Designing a minibinder against the response regulator PhoP

The target was PhoP, a two-component response regulator involved in phosphate regulation, from Acidobacterium capsulatum.

Target sequence: MSDQPRLLCIDDEVIGLKVRRAVLERAGYEVVTAPDGRTGIELFAEQLFDGVVVDFLLPDADGGQVASQLRQIRPEVPVMLLSAYPNLPEEVLQRVDCSVMKGMGTEEFLRSVAAMVKRHPSGEHASR

Starting binder sequence: MSERYKERERLRIALVSAIQHAIITTFINRFDLDEDEIVRLADASYRIAKRIVDEIMERMEKQ

Predicted starting complex, target first:
Amino acid sequence: MSDQPRLLCIDDEVIGLKVRRAVLERAGYEVVTAPDGRTGIELFAEQLFDGVVVDFLLPDADGGQVASQLRQIRPEVPVMLLSAYPNLPEEVLQRVDCSVMKGMGTEEFLRSVAAMVKRHPSGEHASR
Amino acid sequence: MSERYKERERLRIALVSAIQHAIITTFINRFDLDEDEIVRLADASYRIAKRIVDEIMERMEKQ
Repeated sequence: MSDQPRLLCIDDEVIGLKVRRAVLERAGYEVVTAPDGRTGIELFAEQLFDGVVVDFLLPDADGGQVASQLRQIRPEVPVMLLSAYPNLPEEVLQRVDCSVMKGMGTEEFLRSVAAMVKRHPSGEHASR
Repeated sequence: MSERYKERERLRIALVSAIQHAIITTFINRFDLDEDEIVRLADASYRIAKRIVDEIMERMEKQ
């Protein structure tokens, strides 16, 4: 357990973010949080992450728009979209690597995060 | 899978999310919970929210 995968969580809802941070940290992830899309993009540009979890509804943009900007910065870092809505527009879904509905429970959330990180291991130190 | 079944599943998931969030918010705003307690709250609130929603939707279908 010498290397913790590092995640950026972008969500303006303070309580939900606190819960997701606790769940992810207990599961062995290092978590950095941002309260809006602009802050999330700035942190993403300044630091390296193994994945991003972004809420669909943000005060300054939708999560798909944020995901598109993150891809322009580092396309190899996977982005998961969180939503309370099961029927997101196809154009939004095309901008992210996966999506998870908030009403699916902690186990499903963690499984989806683990799958996302495993599929996109950090390439900067990969020796293959 | 029928379109009506898909609409009911969307409603079920949205209701679970809303109820769980209300439970979590109420506890966190009133108690200073540590990380383990928050994780336990998330798990328990999900199970309870799901049971509530399943019960409500079953009863509404009987009407």

All structures and binding outcomes described here were computed, and no affinity was measured.

The first step put tryptophan in place of the binder's Gln20, which grazed target Lys102, and tyrosine in place of Asp43, which hydrogen-bonded to target Thr106. The variant was predicted to bind far more weakly. It could not be placed reliably on the target, perhaps because one or both rings lacked room, and the starting sequence remained the working design.

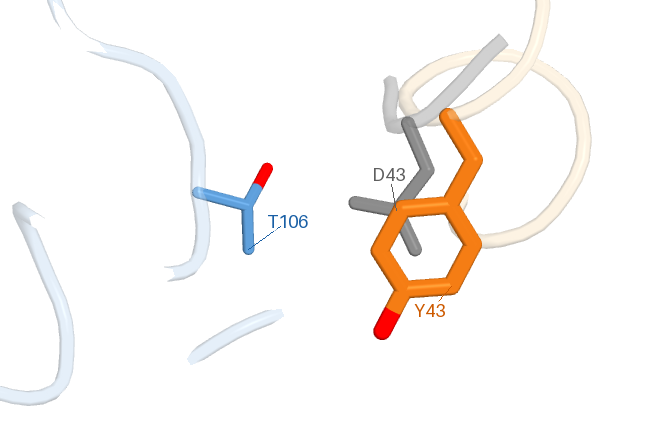
Tyrosine (orange) in place of Asp43 (gray) near target Thr106 (blue), with the variant laid onto the earlier pose. Dashes in these pictures mark polar contacts in a single prediction; the discussion ignores those that don't recur across predictions.

Next came histidine in place of both Gln20 and Ile38, with glutamate in place of Asp43. Ile38 had rested against Lys18, Val19 and Ala22 on a target helix. The predicted effect was strongly negative. No dependable binding geometry emerged; a polar ring may have suited that largely nonpolar patch poorly, though the other substitutions could also have contributed.

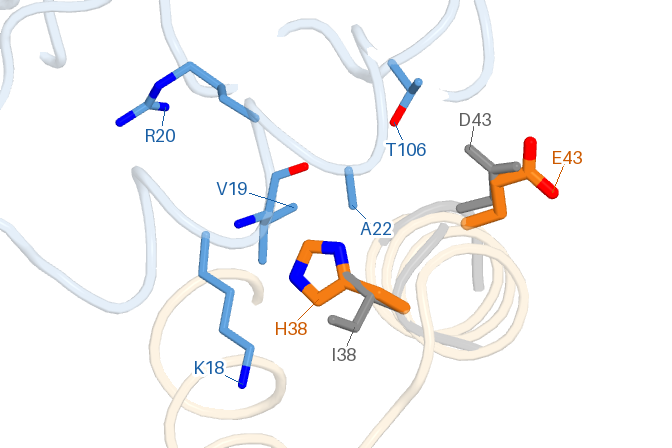
Histidine in place of Ile38 and glutamate in place of Asp43, overlaid on the earlier pose near target Lys18, Val19, Ala22 and Thr106.

The third step introduced aspartate in place of Ser17, isoleucine in place of Thr25 and glutamine in place of Val39. On the target, the serine had touched Lys102, the threonine Ile15, and the valine Ala22, Val23 and Arg26. The combination was expected to reduce affinity. Its position on the target was uncertain, but a long, polar glutamine was plausibly a poor match for the valine's site.

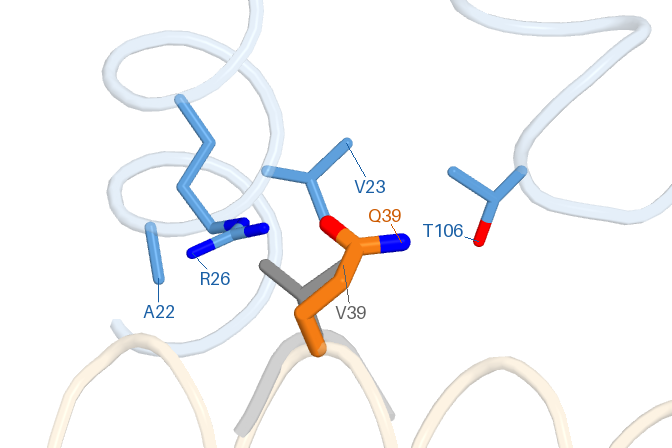
Glutamine in place of Val39, with target Ala22, Val23 and Arg26.

Glutamine in place of Arg10 was then paired with alanine in place of Ile38. The arginine had lain against target Pro86 and Asn87, hydrogen-bonding to the latter. This pair was predicted to impair binding. Gln10 kept only target Pro86, Ala38 kept only target Val19, and the bond to target Thr106 disappeared. New contacts, including a salt bridge from binder Asp32 to target Lys18, apparently did not compensate.

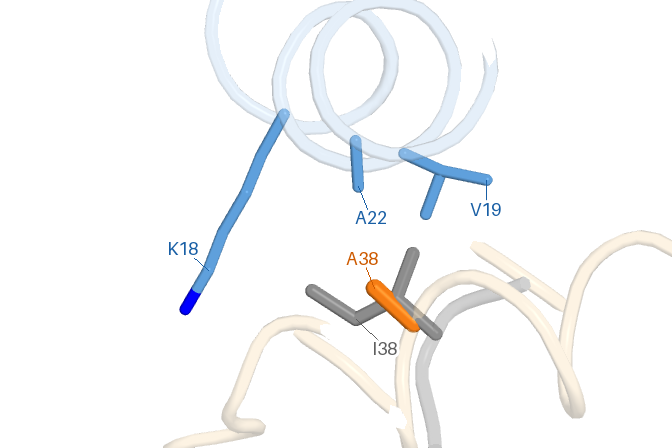
Alanine in place of Ile38, with target Lys18, Val19 and Ala22.

The fifth step put leucine in place of Ile13, aspartate in place of Ser17 and histidine in place of Tyr46. Together the old residues had covered the target from Met101 to Gly105. The variant was predicted to bind more tightly and became the working design. Leu13 touched target Met101 and Met104, and Asp17 placed a negative charge beside target Lys102. His46 kept the tyrosine's contacts with target Met104 and Gly105 and added hydrogen bonds to the target backbone at Gly103 and Gly105. Those bonds and the charge pairing were both plausible contributors.

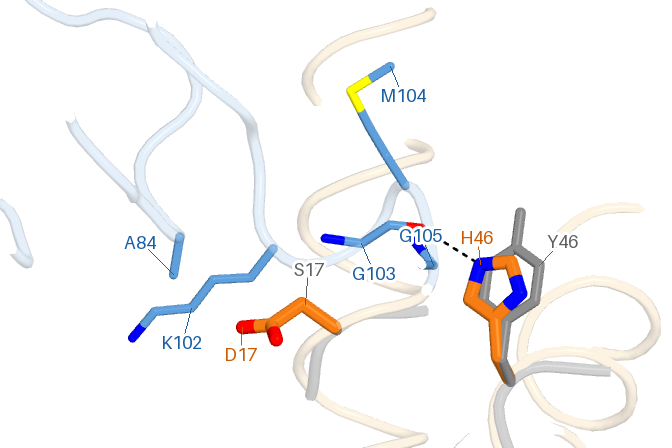
Histidine in place of Tyr46 and aspartate in place of Ser17, with target Lys102 through Gly105.

Leucine in place of Val16, which contacted target Gly103, was tried with threonine in place of Val39 on the target helix. The predicted effect was negative. Leu16 scarcely reached the glycine, and Thr39 retained only target Arg26, although binder Gln20 gained a backbone hydrogen bond to target Gly103. Threonine resembles valine in shape, so its hydroxyl may have been unwelcome beside target Ala22 and Val23.

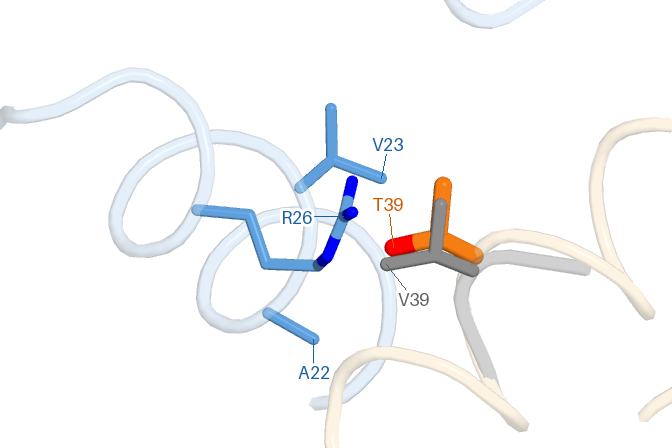
Threonine in place of Val39, with target Ala22, Val23 and Arg26.

The seventh step put methionine in place of Ala14, which only brushed target Ala84, Pro86 and Met101, and aspartate in place of Ile24, which touched target Val19. These substitutions were expected to enhance affinity, and both were carried forward. Met14 reached target Tyr85, Asp24 stayed against target Val19, and binder Thr25 regained a contact with target Ile15 lost in the fifth step. A flexible nonpolar chain meeting an aromatic ring offered the likelier explanation, though it was not tested alone.

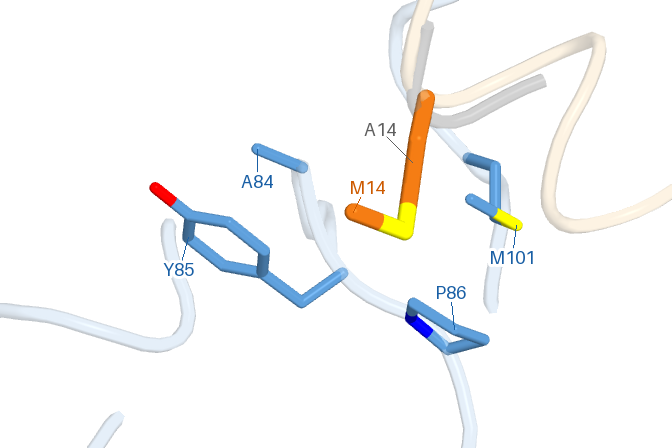
Methionine in place of Ala14, with target Ala84, Tyr85, Pro86 and Met101.

Threonine in place of Leu13, aspartate in place of Glu35 and methionine in place of Asp43 followed. On the target, the leucine had contacted Met101 and Met104, the glutamate Ala22 near Glu25, and the aspartate Thr106. Predicted affinity hardly changed, so the working design stood. Thr13 held the leucine's contacts and added target Gly103, while Asp35 still faced a like charge. Met43 gave up the hydrogen bond to target Thr106, suggesting that it was dispensable.

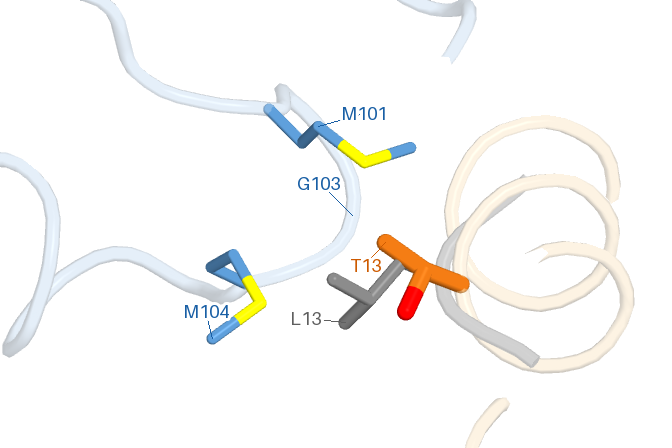
Threonine in place of Leu13, with target Met101, Gly103 and Met104.

The ninth step put alanine in place of Arg10, by then against target Pro86 and Met101, and isoleucine in place of Leu15, which had no lasting target contact. The pair was predicted to improve binding and entered the working design. Ala10 touched only target Pro86, and Ile15 stayed off the interface, so the contacts did not explain the gain.

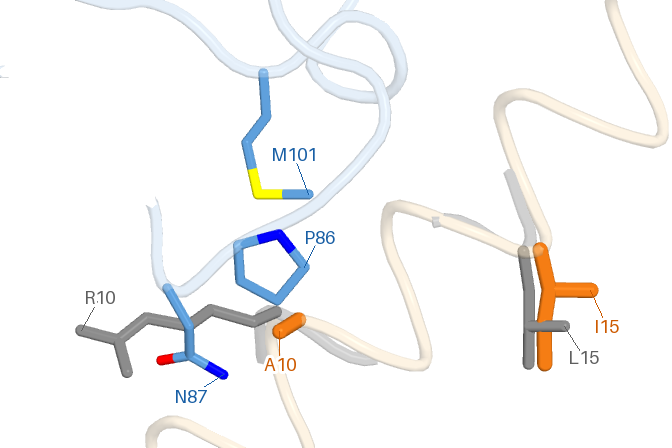
Alanine in place of Arg10 and isoleucine in place of Leu15, with target Pro86, Asn87 and Met101.

The next variant carried asparagine in place of His21, serine in place of Asp24 and alanine in place of Val39. His21 had leaned on target Glu13 and hydrogen-bonded to it, while the other two lay along the target helix. A large reduction in affinity was predicted. Asn21 and Ser24 lost their hold on the target, and Ala39 no longer reached target Ala22. Shortening three interface side chains probably removed too much contact.

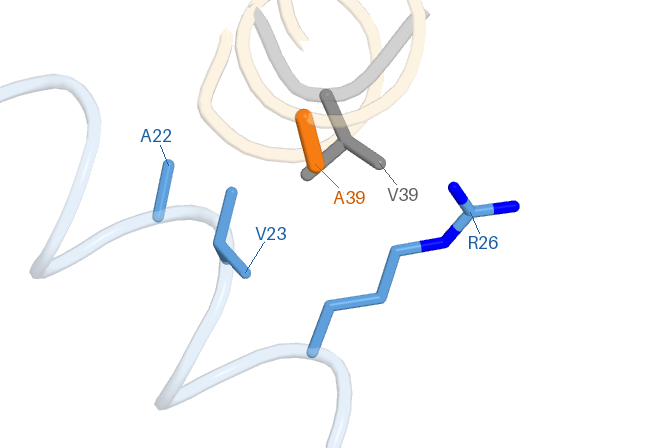
Alanine in place of Val39, with target Ala22, Val23 and Arg26.

The eleventh step put asparagine in place of Asp43, now only skimming target Thr106, and alanine in place of Val53, which lay outside the interface. The predicted effect was neutral, and neither was kept. Contacts were unchanged, consistent with both positions being peripheral.

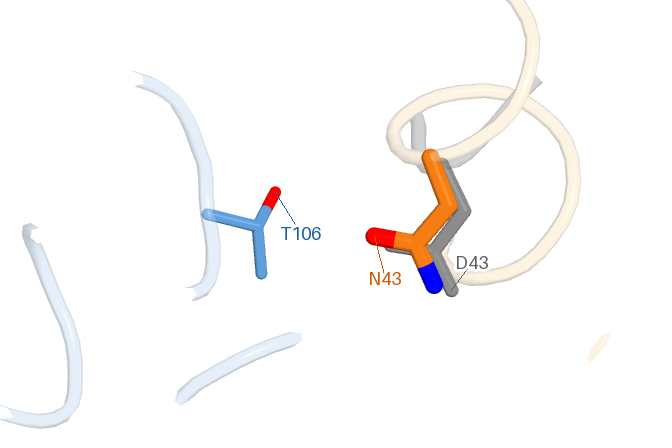
Asparagine in place of Asp43, with target Thr106.

Glutamine in place of Asp17, serine in place of Asp36 and threonine in place of Val39 came next. Asp17 had adjoined target Lys102, and Asp36 had formed a salt bridge with target Arg26, which the valine also touched. The variant was predicted to bind more weakly. Gln17 touched target Lys102 and Gly103 but carried no charge, the salt bridge vanished, and Thr39 made only glancing contact. Lost charge pairing and looser packing could each have mattered.

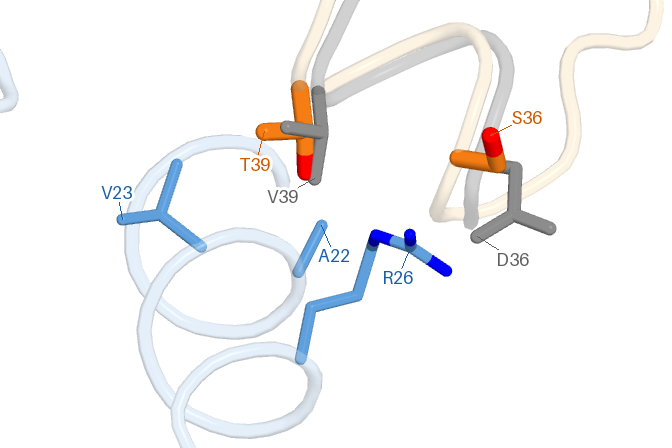
Threonine in place of Val39 and serine in place of Asp36, with target Ala22, Val23 and Arg26.

The thirteenth step put threonine in place of Leu13, then touching target Met101, Gly103 and Met104, and leucine in place of Met14, against target Tyr85. Affinity was expected to stay about the same, and the working design was retained. Both new residues preserved those contacts, which suggested some freedom in side-chain choice here.

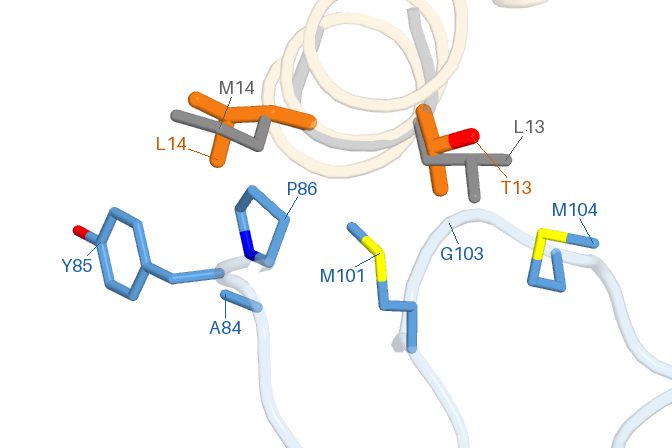
Threonine in place of Leu13 and leucine in place of Met14, with target Tyr85, Met101, Gly103 and Met104.

Asparagine in place of His21 was then combined with tyrosine in place of His46. The histidines had hydrogen-bonded to target Glu13 and the backbone of target Gly103, respectively. The change was predicted to impair binding. Tyr46 kept its packing and bonded instead to the backbone of target Met104, whereas Asn21 again found no stable partner. The lost glutamate contact seemed the likelier cause, although the two effects were not separated.

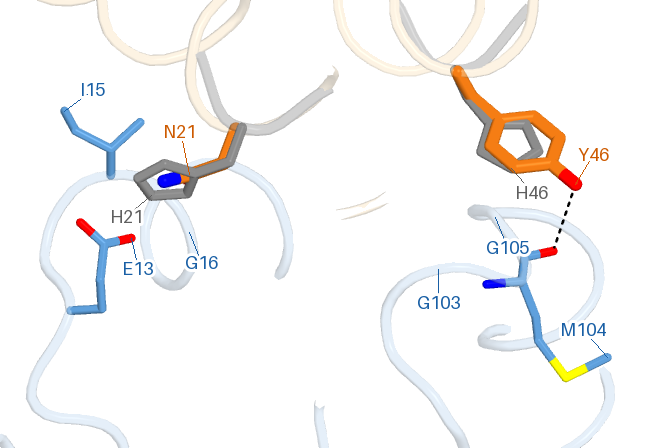
Tyrosine in place of His46 and asparagine in place of His21, with target Glu13, Gly103, Met104 and Gly105.

The fifteenth step put alanine in place of Asp17, beside target Lys102, and tyrosine in place of Asp24, beside target Val19. Together they were expected to reduce affinity. Both contacts persisted, but binder Thr25 left target Ile15, while binder Asp43 regained its bond to target Thr106. Removing the charge near the lysine, or adding bulk near the valine, may have been responsible.

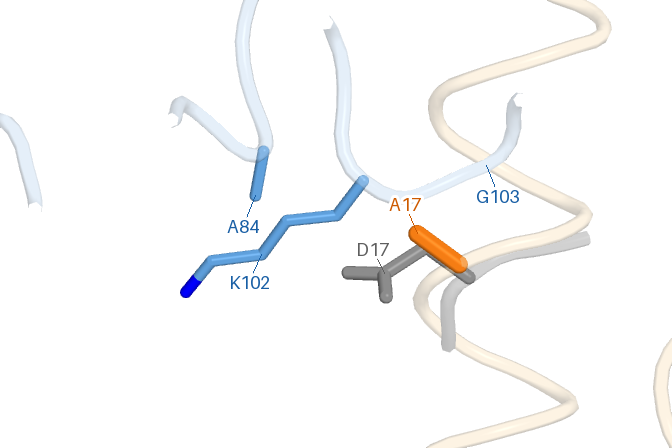
Alanine in place of Asp17, with target Ala84, Lys102 and Gly103.

Glutamine in place of Asp24 was tried with aspartate in place of Glu35, which lay against target Ala22 and Glu25. Predicted binding was essentially unaltered, and neither was adopted. Gln24 still touched target Val19, so a charge at binder position 24 appeared unnecessary. Asp35 kept target Ala22 and remained near the like charge of target Glu25.

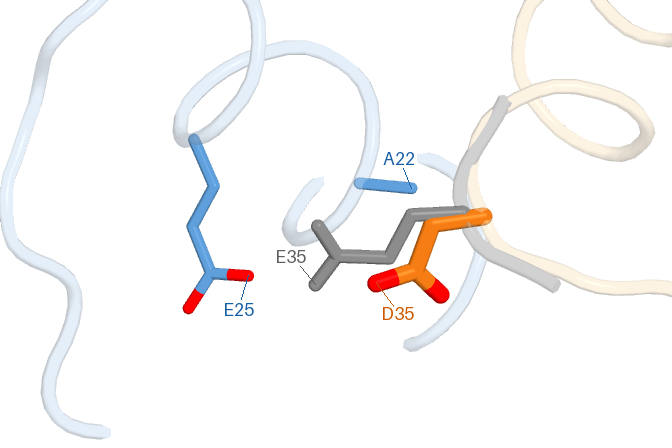
Aspartate in place of Glu35, with target Ala22 and Glu25.

The seventeenth step put phenylalanine in place of Ile28, which contacted target Ile15 and Lys18, and valine in place of Ala42, which just reached target Val19 and Thr106. The predicted effect was negative. Both larger residues pressed on target Val19, while binder Asp24 lost that contact and binder Ile38 lost target Lys18. The added bulk may have displaced existing packing.

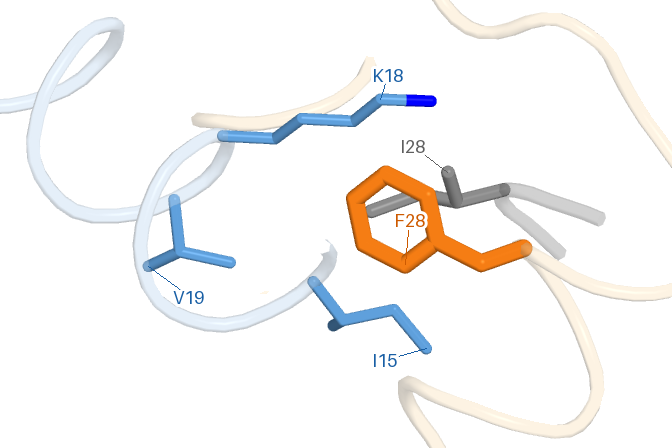
Phenylalanine in place of Ile28, with target Ile15, Lys18 and Val19.

Another variant had lysine in place of Leu13, glutamate in place of Met14 and phenylalanine in place of Glu35. On the target, the leucine had covered Met101, Gly103 and Met104, the methionine Tyr85, and the glutamate Ala22 and Glu25. It was predicted to bind much more weakly. Lys13 lost target Gly103, Glu14 only grazed target Tyr85 and its neighbours, and binder Ile28 lost target Lys18. Phe35 kept its contacts and removed a like-charge pairing, so charges on the nonpolar surface facing positions 13 and 14 were the more probable cause.

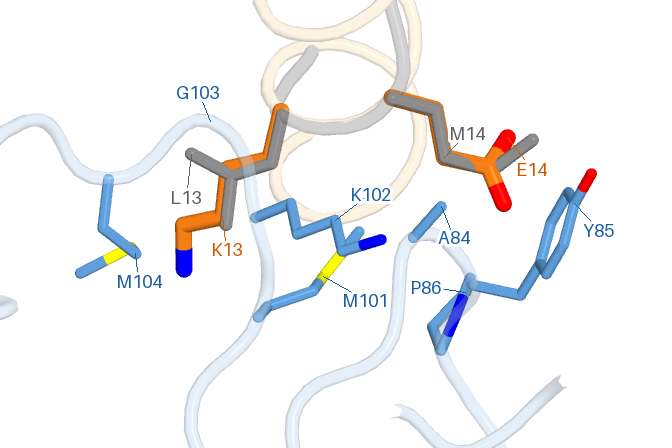
Lysine in place of Leu13 and glutamate in place of Met14, with target Tyr85, Met101, Gly103 and Met104.

The best design overall was the working design from the ninth step, carrying Ala10, Leu13, Met14, Ile15, Asp17, Asp24 and His46. Its interface was modelled with confidence, and it was predicted to bind far more tightly than the start.

Final binder sequence: MSERYKEREALRLMIVDAIQHAIDTTFINRFDLDEDEIVRLADASHRIAKRIVDEIMERMEKQ

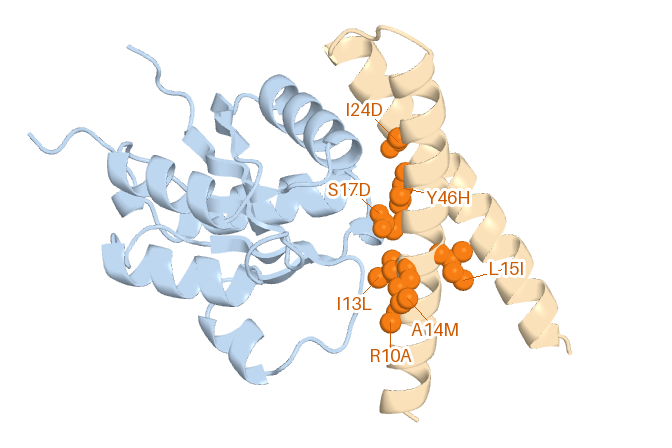
The final complex, with the target pale blue, the binder pale orange and side chains that differ from the start as orange spheres.

The predictions favored a binder that held two target regions, although every preference was inferred from grouped substitutions. Along the target stretch from Glu13 to Arg26, they favored the binder's aliphatic Ile28, Ile38 and Val39, with His21 hydrogen-bonding to target Glu13 and Asp36 pairing with target Arg26. Around target Tyr85 and Met101 to Gly105, they favored an uncharged residue at binder position 13, methionine or leucine at 14, aspartate at 17 beside target Lys102, and histidine at 46 to bond with the target backbone. Alanine sufficed at binder position 10, aspartate or glutamine served at 24, and the hydrogen bond from 43 appeared optional. The predictions argued against polar or smaller residues at 38 and 39, charges at 13 and 14, loss of His21, aromatic rings at 20 and 43, and extra bulk around target Val19.